Fitting a helical minibinder to a DUF1987 domain

A surface that mixes greasy, polar and charged side chains poses a chemical problem: a binder must cover the nonpolar parts without stranding the polar groups beside them. The site on this DUF1987 domain-containing protein from a Bacteroidota bacterium was such a surface, made of helices and a short stretch of loop.

Target sequence: MKPLIIKETNKTPRVVIDPTDGVIEIKGKSIPEDGSIFFNPILRELDRFGLNMSGKTRVNVQLEYFNTNSSKYIYQIFKKLEAMHRQDRPVQINWYYEQDDWDLQEAGEDYQSILKIPFKMIEIQGEEE

Starting binder sequence: DMEIVRLLLKAYKMNPEELKVYIEELEAKIKYLEEKGDDEEIIRNYKLILQVAKQQYEEKKAQ

The predicted pose of the binder on its target:
Amino acid sequence: MKPLIIKETNKTPRVVIDPTDGVIEIKGKSIPEDGSIFFNPILRELDRFGLNMSGKTRVNVQLEYFNTNSSKYIYQIFKKLEAMHRQDRPVQINWYYEQDDWDLQEAGEDYQSILKIPFKMIEIQGEEE
Amino acid sequence: DMEIVRLLLKAYKMNPEELKVYIEELEAKIKYLEEKGDDEEIIRNYKLILQVAKQQYEEKKAQ
């Protein structure tokens, strides 16, 4: 099964869904005006991914920021991963946030409190310049 | 923006009783913003939060 790879833009994140390595990556900015166009293909690929998974899936999320519409789709992504985990397809979500990014940290904590799967908060150092 | 995201995520944490109250609060807020003639984007965001809260109410009520 080939990985899904979506290139980052100024308004949408890089997305990788790699069933061979059991890795999902979402990285960058997510401010699409209509999230359905961007996110629905990702949600469909997760349904296919969940059917073909063996072993543990590691989900790395590193968003600079995201809009309200995206937060709904991110929730839907996480709920599909939660369903996989409940079906003995282990999932770990790693939520990366920069030091002193209180908004992103608190958003991650909100998702963590909503979900019943391993959800690790990982602080990273902000880039100086 | 991220403050508004947190209001949306709040709906996912609520039980049906809390959601009924939240929905009423969101409806009143939207009405106020529309009467005030506030920013269309802000109103759209609150309407999205309301949509999520109503969907969560129906899903959790059915459980």

Each effect reported here rests on a computed assessment of a predicted structure, and nothing was measured.

The binder had 63 residues, so every higher number below belongs to the target. Its first helix lay across target F66, T68, Y75, Y111 and I114 and presented R6 and K13 to acidic E106 and D110. From its third helix, L48 and V52 reached target K72. Each variant was compared with the parent sequence, meaning the best design up to that point.

The replacement I4R was expected to enhance affinity. In the first helix, isoleucine had rested against target T68, whereas arginine only grazed it. The contacts did not explain the gain, although a partly exposed position may suit a flexible, charged side chain. R4 entered the parent sequence.

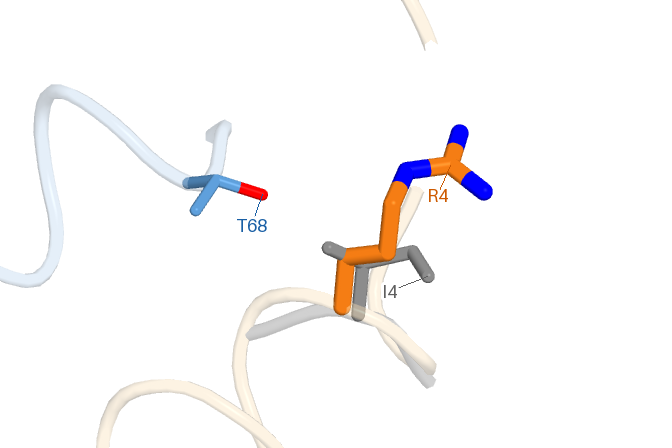
I4R beside target T68, with the old side chain in gray, the new one in orange and target residues in blue. Dashes in these pictures mark polar contacts in a single prediction; the text goes by what most predictions agree on, which may be fewer bonds.

Together, L9I and Y12F were expected to reduce affinity. I9 kept leucine's contacts with target D110 and Y111 but lost A107, while F12 kept Y75 but lost I114. Binder L48 also left K72, and a new hydrogen bond from D1 to Y65 did not compensate. Even these conservative replacements seemed to loosen the fit of the first helix, and neither was kept.

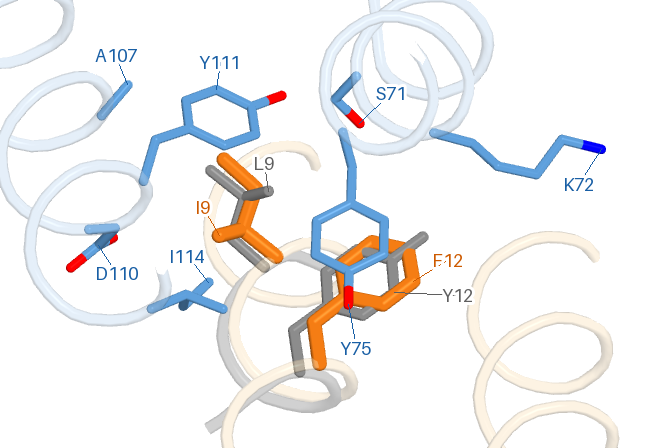
L9I and Y12F with target Y75, A107, D110, Y111 and I114.

With I30V, predicted affinity was essentially unchanged. Neither side chain at this position in the second helix had a lasting contact with the target. Binder R6 lost its packing against D110, at no evident cost. The parent sequence retained I30.

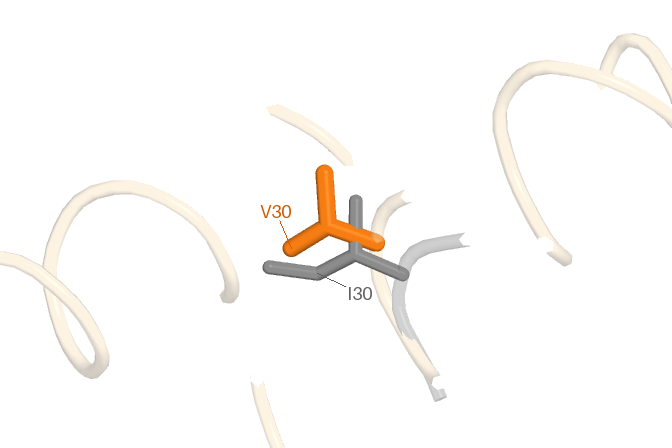
I30V, with no target residue near enough to be drawn.

Combining R6I with L8A was expected to reduce affinity sharply. Arginine had formed salt bridges with target E106 and D110; isoleucine lay against E106 and A107 but could offer no charge. L8 had covered T68, S71 and K72, whereas alanine hardly reached T68 and S71. Binder V5 also lost S71, and L48 lost K72. The missing charge, the missing bulk or both could have been responsible.

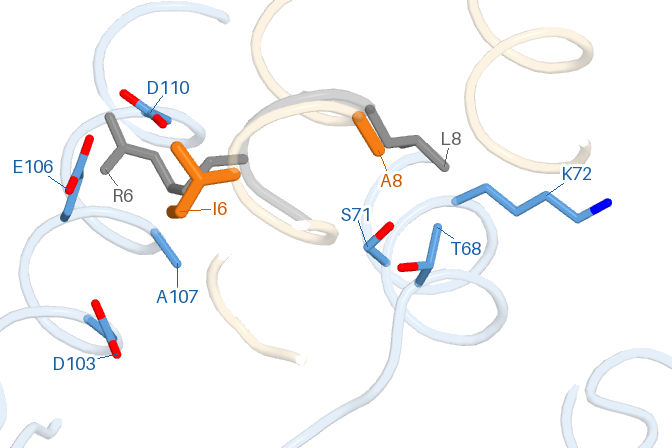
R6I and L8A with target T68, S71, K72, E106, A107 and D110.

A variant carrying R4E, L8I and L9N was expected to reduce affinity greatly, and no reliable binding arrangement emerged. It reversed the charge near target T68, altered the branching of the leucine over S71 and K72, and put a polar amide where L9 had met A107 and Y111. Burying an amide without hydrogen-bond partners is costly, but its part here could not be separated from the others.

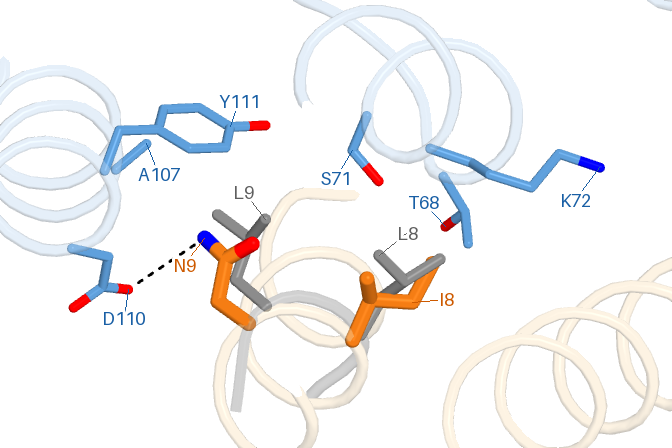
L9N and L8I with target T68, S71, K72, A107, D110 and Y111.

For V5F, Y12W and L48N, the expectation was a large reduction in affinity, with the binder's placement left uncertain. V5 had nestled among target F66, N67, T68 and S71, and Y12 against Y75 and I114, so larger rings may have crowded either site. Asparagine also removed the nonpolar surface that L48 had offered to T68, N69 and K72.

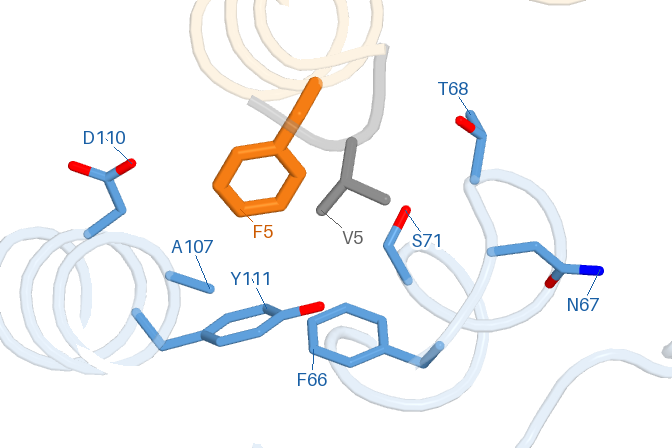
V5F with target F66, N67, T68 and S71.

The pair V5P and L9A was expected to reduce affinity severely and yielded no trustworthy model of the complex. Proline lacks the backbone hydrogen that a helix uses for bonding, and it may have distorted the turn facing target F66 and T68. Alanine would have left much of the space that L9 filled beside A107 and Y111 empty.

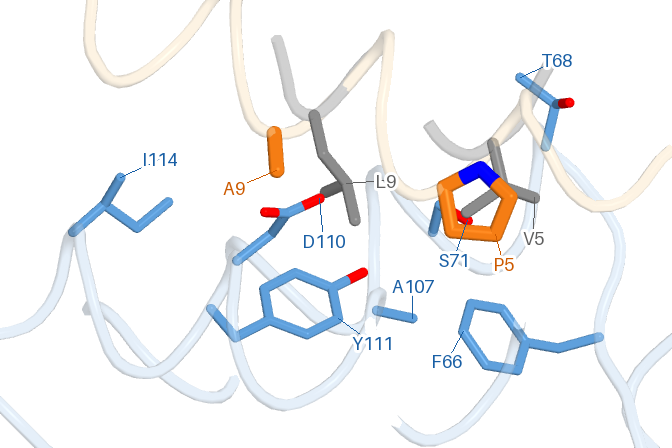
V5P and L9A with target F66, T68, S71, A107, D110 and Y111.

On its own, N45H was expected to reduce affinity by a wide margin. Both asparagine and histidine at this position in the third helix made only glancing contact with target T68, and binder R6 even gained contact with A107. The contacts left the loss unexplained, though the ring may have been awkward to accommodate so near T68.

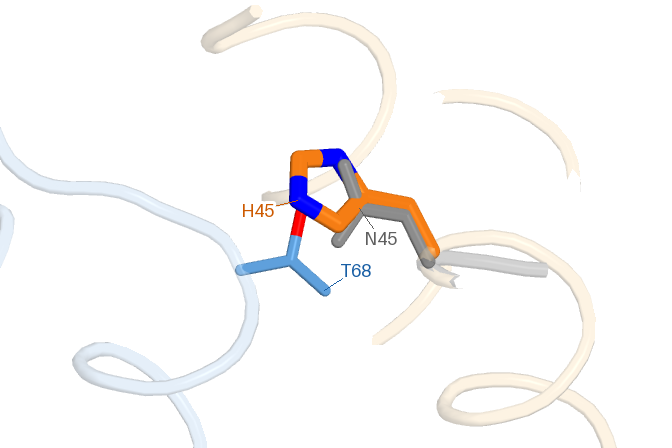
N45H beside target T68.

The replacement R6Y was expected to reduce affinity. Tyrosine hydrogen-bonded to target D103, including its backbone, and lay against D103, E106 and A107. However, the salt bridges to E106 and D110 disappeared, and binder L9 lost A107. The likely lesson was that neutral hydrogen bonds were a poor exchange for a positive charge on this acidic patch.

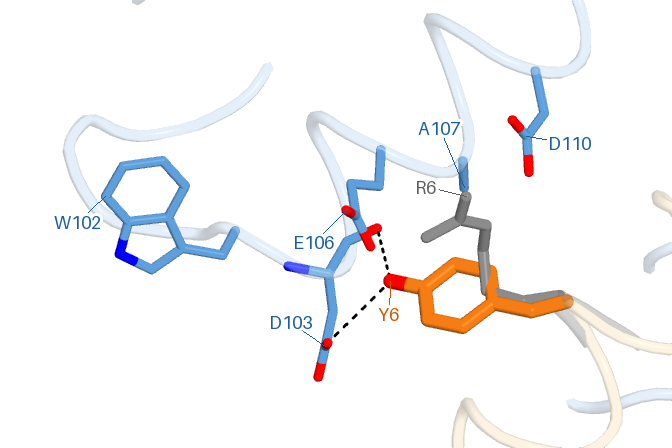
R6Y with target D103, E106, A107 and D110.

Introducing V5I, R6K and L8F was expected to reduce affinity drastically, and the binder could not be placed with confidence. Lysine preserved the charge facing target E106 and D110 but lacked arginine's reach and broad hydrogen-bonding group. The other replacements added bulk on either side of T68 and S71. Keeping each residue's general character was evidently not enough, although the fault could not be assigned to any one.

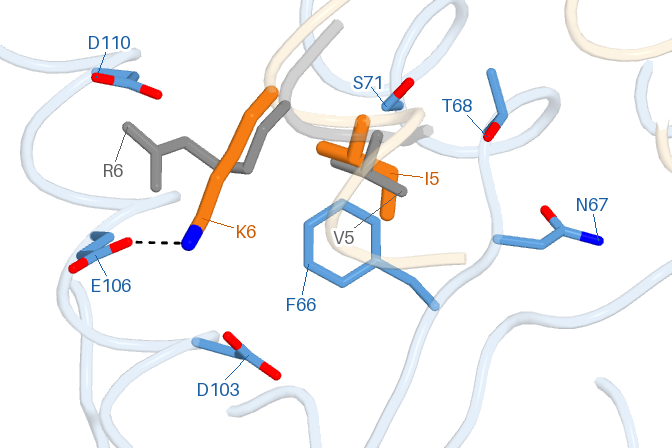
V5I and R6K with target F66, T68, S71, E106 and D110.

When R6Y was joined by Y12R and K13F, affinity was expected to fall steeply, and no dependable arrangement was found. R6 and K13 had supplied the binder's salt bridges to target E106 and D110, and both became uncharged. Y12R introduced a charge, but where an aromatic ring had met Y75 and I114. Charged and aromatic groups thus appeared mismatched with their surroundings.

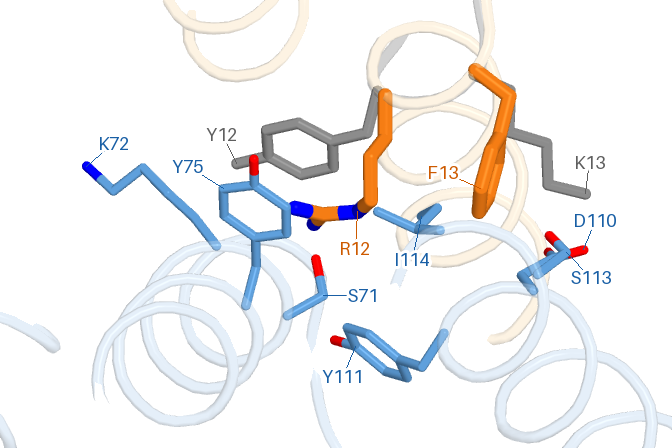
Y12R and K13F, with the variant superimposed on the parent's pose, near target Y75, D110 and I114.

A large reduction in affinity was expected from D1S, L9V and L48E, which left the binding geometry unresolved. D1, at the binder's tip, had only brushed target T68. Valine shortened the side chain reaching toward A107 and Y111, and glutamate put a charge where L48 had lain against T68, N69 and K72. The leucine replacements were the likelier causes, since they disturbed established packing.

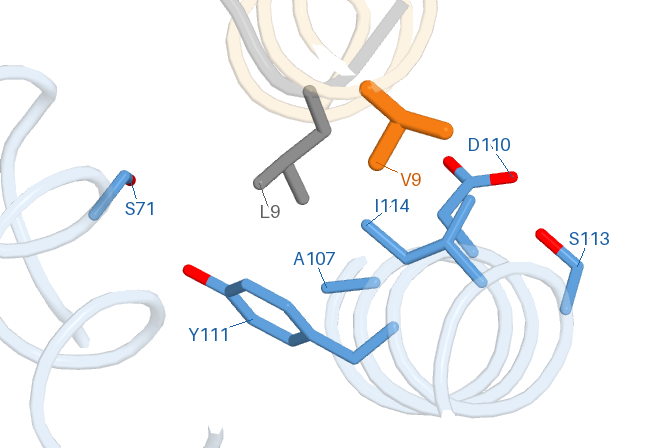
L9V with target A107, D110, Y111 and I114.

The combination of D1E, V5M and L9I was expected to reduce affinity strongly. E1 gained contact with target N67 and hydrogen bonds to T68. M5 kept F66 and S71, reached A107 and hydrogen-bonded to T68 through its backbone, but lost valine's packing on N67 and T68. I9 traded A107 for S71, while binder M2 lost F66 and R6 lost packing on D110. The new bonds apparently came with a poorer seating of the helix.

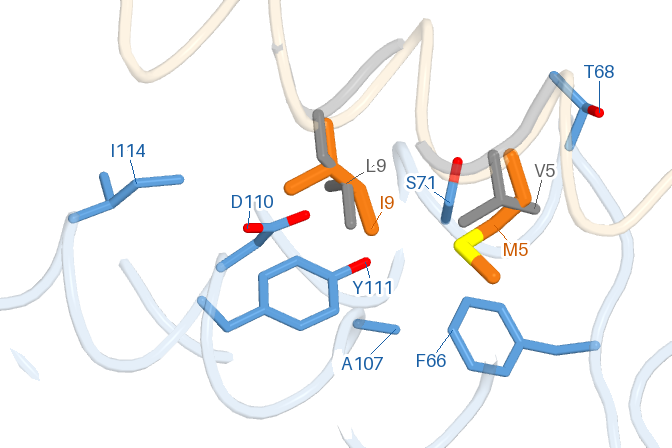
L9I and V5M with target F66, T68, S71, A107, D110 and Y111.

Making N45S and I49Q together was expected to reduce affinity substantially and gave no credible placement of the binder. Both original residues, in the third helix, had only skimmed target T68, so lost contacts explained little. Isoleucine may also have supported the binder's own core, a role that polar glutamine would fill poorly.

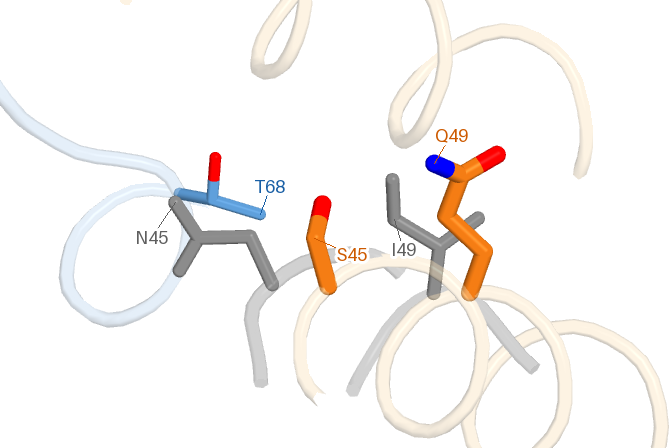
N45S and I49Q beside target T68.

The set D38A, I42V and N45D was expected to enhance affinity. Binder positions 38, in a loop, and 42, in the third helix, had no persistent target contact before or after. D45, however, packed against target T68 and hydrogen-bonded to it, where asparagine had scarcely touched. A carboxylate is a good acceptor for threonine, making this a plausible source of the gain, though it was not tested alone. All three replacements joined the parent sequence.

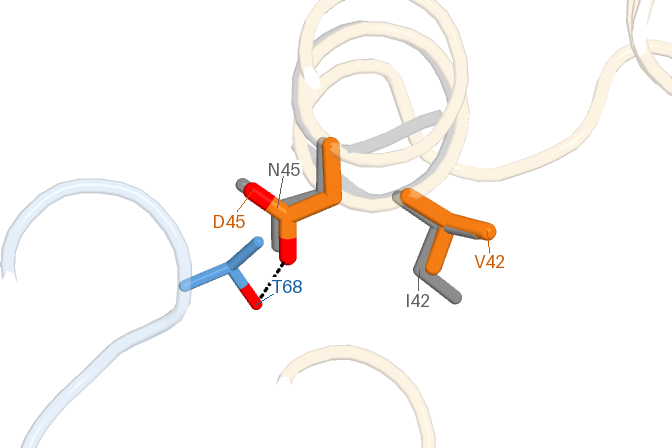
N45D and I42V near target T68.

From this new parent sequence, D45L was expected to reduce affinity considerably. Leucine could not make aspartate's hydrogen bond and retained only a faint contact with target T68. Because the two side chains are broadly similar in shape, the comparison pointed to the value of the polar interaction. D45 stayed.

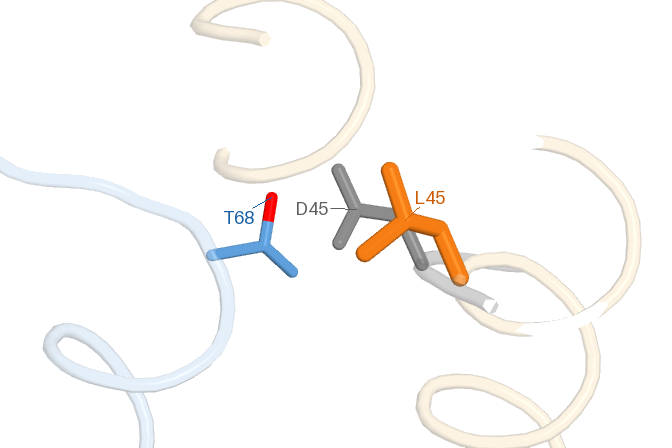
D45L beside target T68.

Paired with Q55E, D1S was expected to enhance affinity. D1 had lightly touched target F66, N67 and T68, and serine brushed only T68. Position 55, in the third helix, made no sustained contact as either residue, so the contacts offered no clear explanation. D1S had also appeared in a much poorer variant, a reminder that a group's outcome need not describe each member. Both replacements were carried forward.

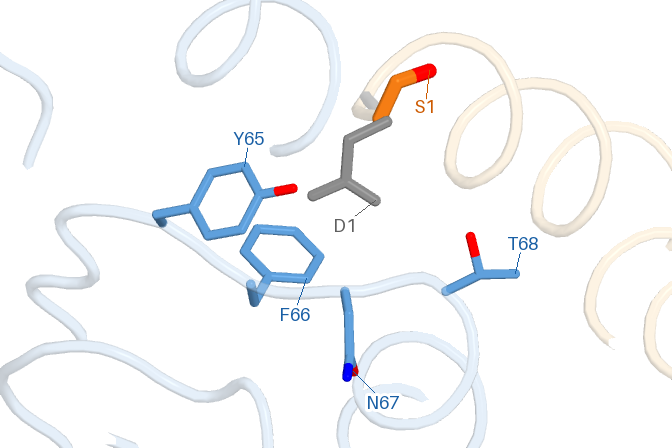
D1S with target Y65, F66, N67 and T68.

The replacement V52D was expected to reduce affinity greatly. Valine, in the third helix, had packed against target K72, whereas aspartate hardly met it and formed no salt bridge. Binder I49 gained contact with T68, to little avail. Lysine has a long hydrocarbon stem beneath its charge, and that stem was probably what this position needed to cover.

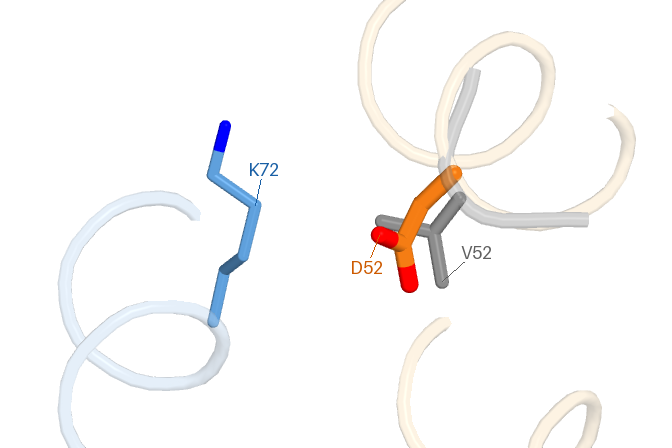
V52D beside target K72.

With E59I and K61A, expected affinity stayed about the same. Both positions lay near the end of the third helix and had no stable contact with the target in either form, which fitted the indifferent result. The parent sequence was left as it was.

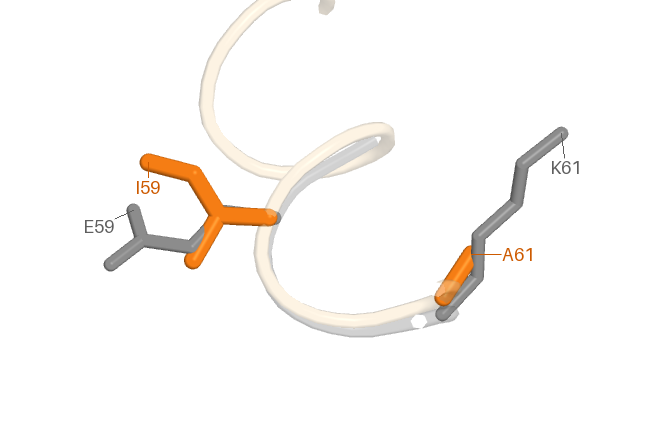
E59I and K61A, with no target residue close enough to be shown.

The best design overall carried D1S, I4R, D38A, I42V, N45D and Q55E. Its interface was predicted with confidence, and it was expected to bind far better than the starting design.

Final binder sequence: SMERVRLLLKAYKMNPEELKVYIEELEAKIKYLEEKGADEEVIRDYKLILQVAKEQYEEKKAQ

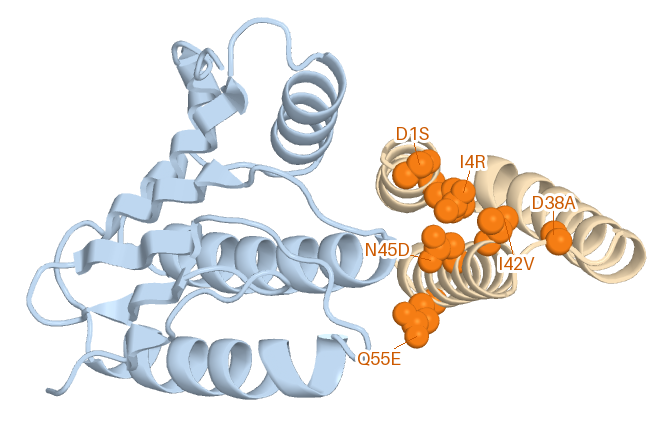
The final complex, with the target in pale blue, the binder in pale orange and the side chains that differ from the start as orange spheres.

The predictions favored preserving the binding face of the first helix: M2 against target F66 and D103, compact V5 against F66, T68 and S71, L8 over T68 and K72, L9 against D110 and Y111, and aromatic Y12 against Y75 and I114. They also favored positive charges facing the target's acids, with R6 bridging to E106 and D110 and K13 to D110. Apart from R6, the replacements tried on this face came only in groups, so the need for each exact side chain remained an inference.

On the third helix, the predictions favored nonpolar L48 and V52 against target K72, and aspartate at position 45 as a hydrogen-bond partner for T68. They disfavored removing the charge at position 6, putting histidine or leucine at 45, placing aspartate at 52 merely because a lysine was near, and combinations that reshaped the packed side chains. The predicted gains came from the margins of the interface or beyond, with its central residues left intact.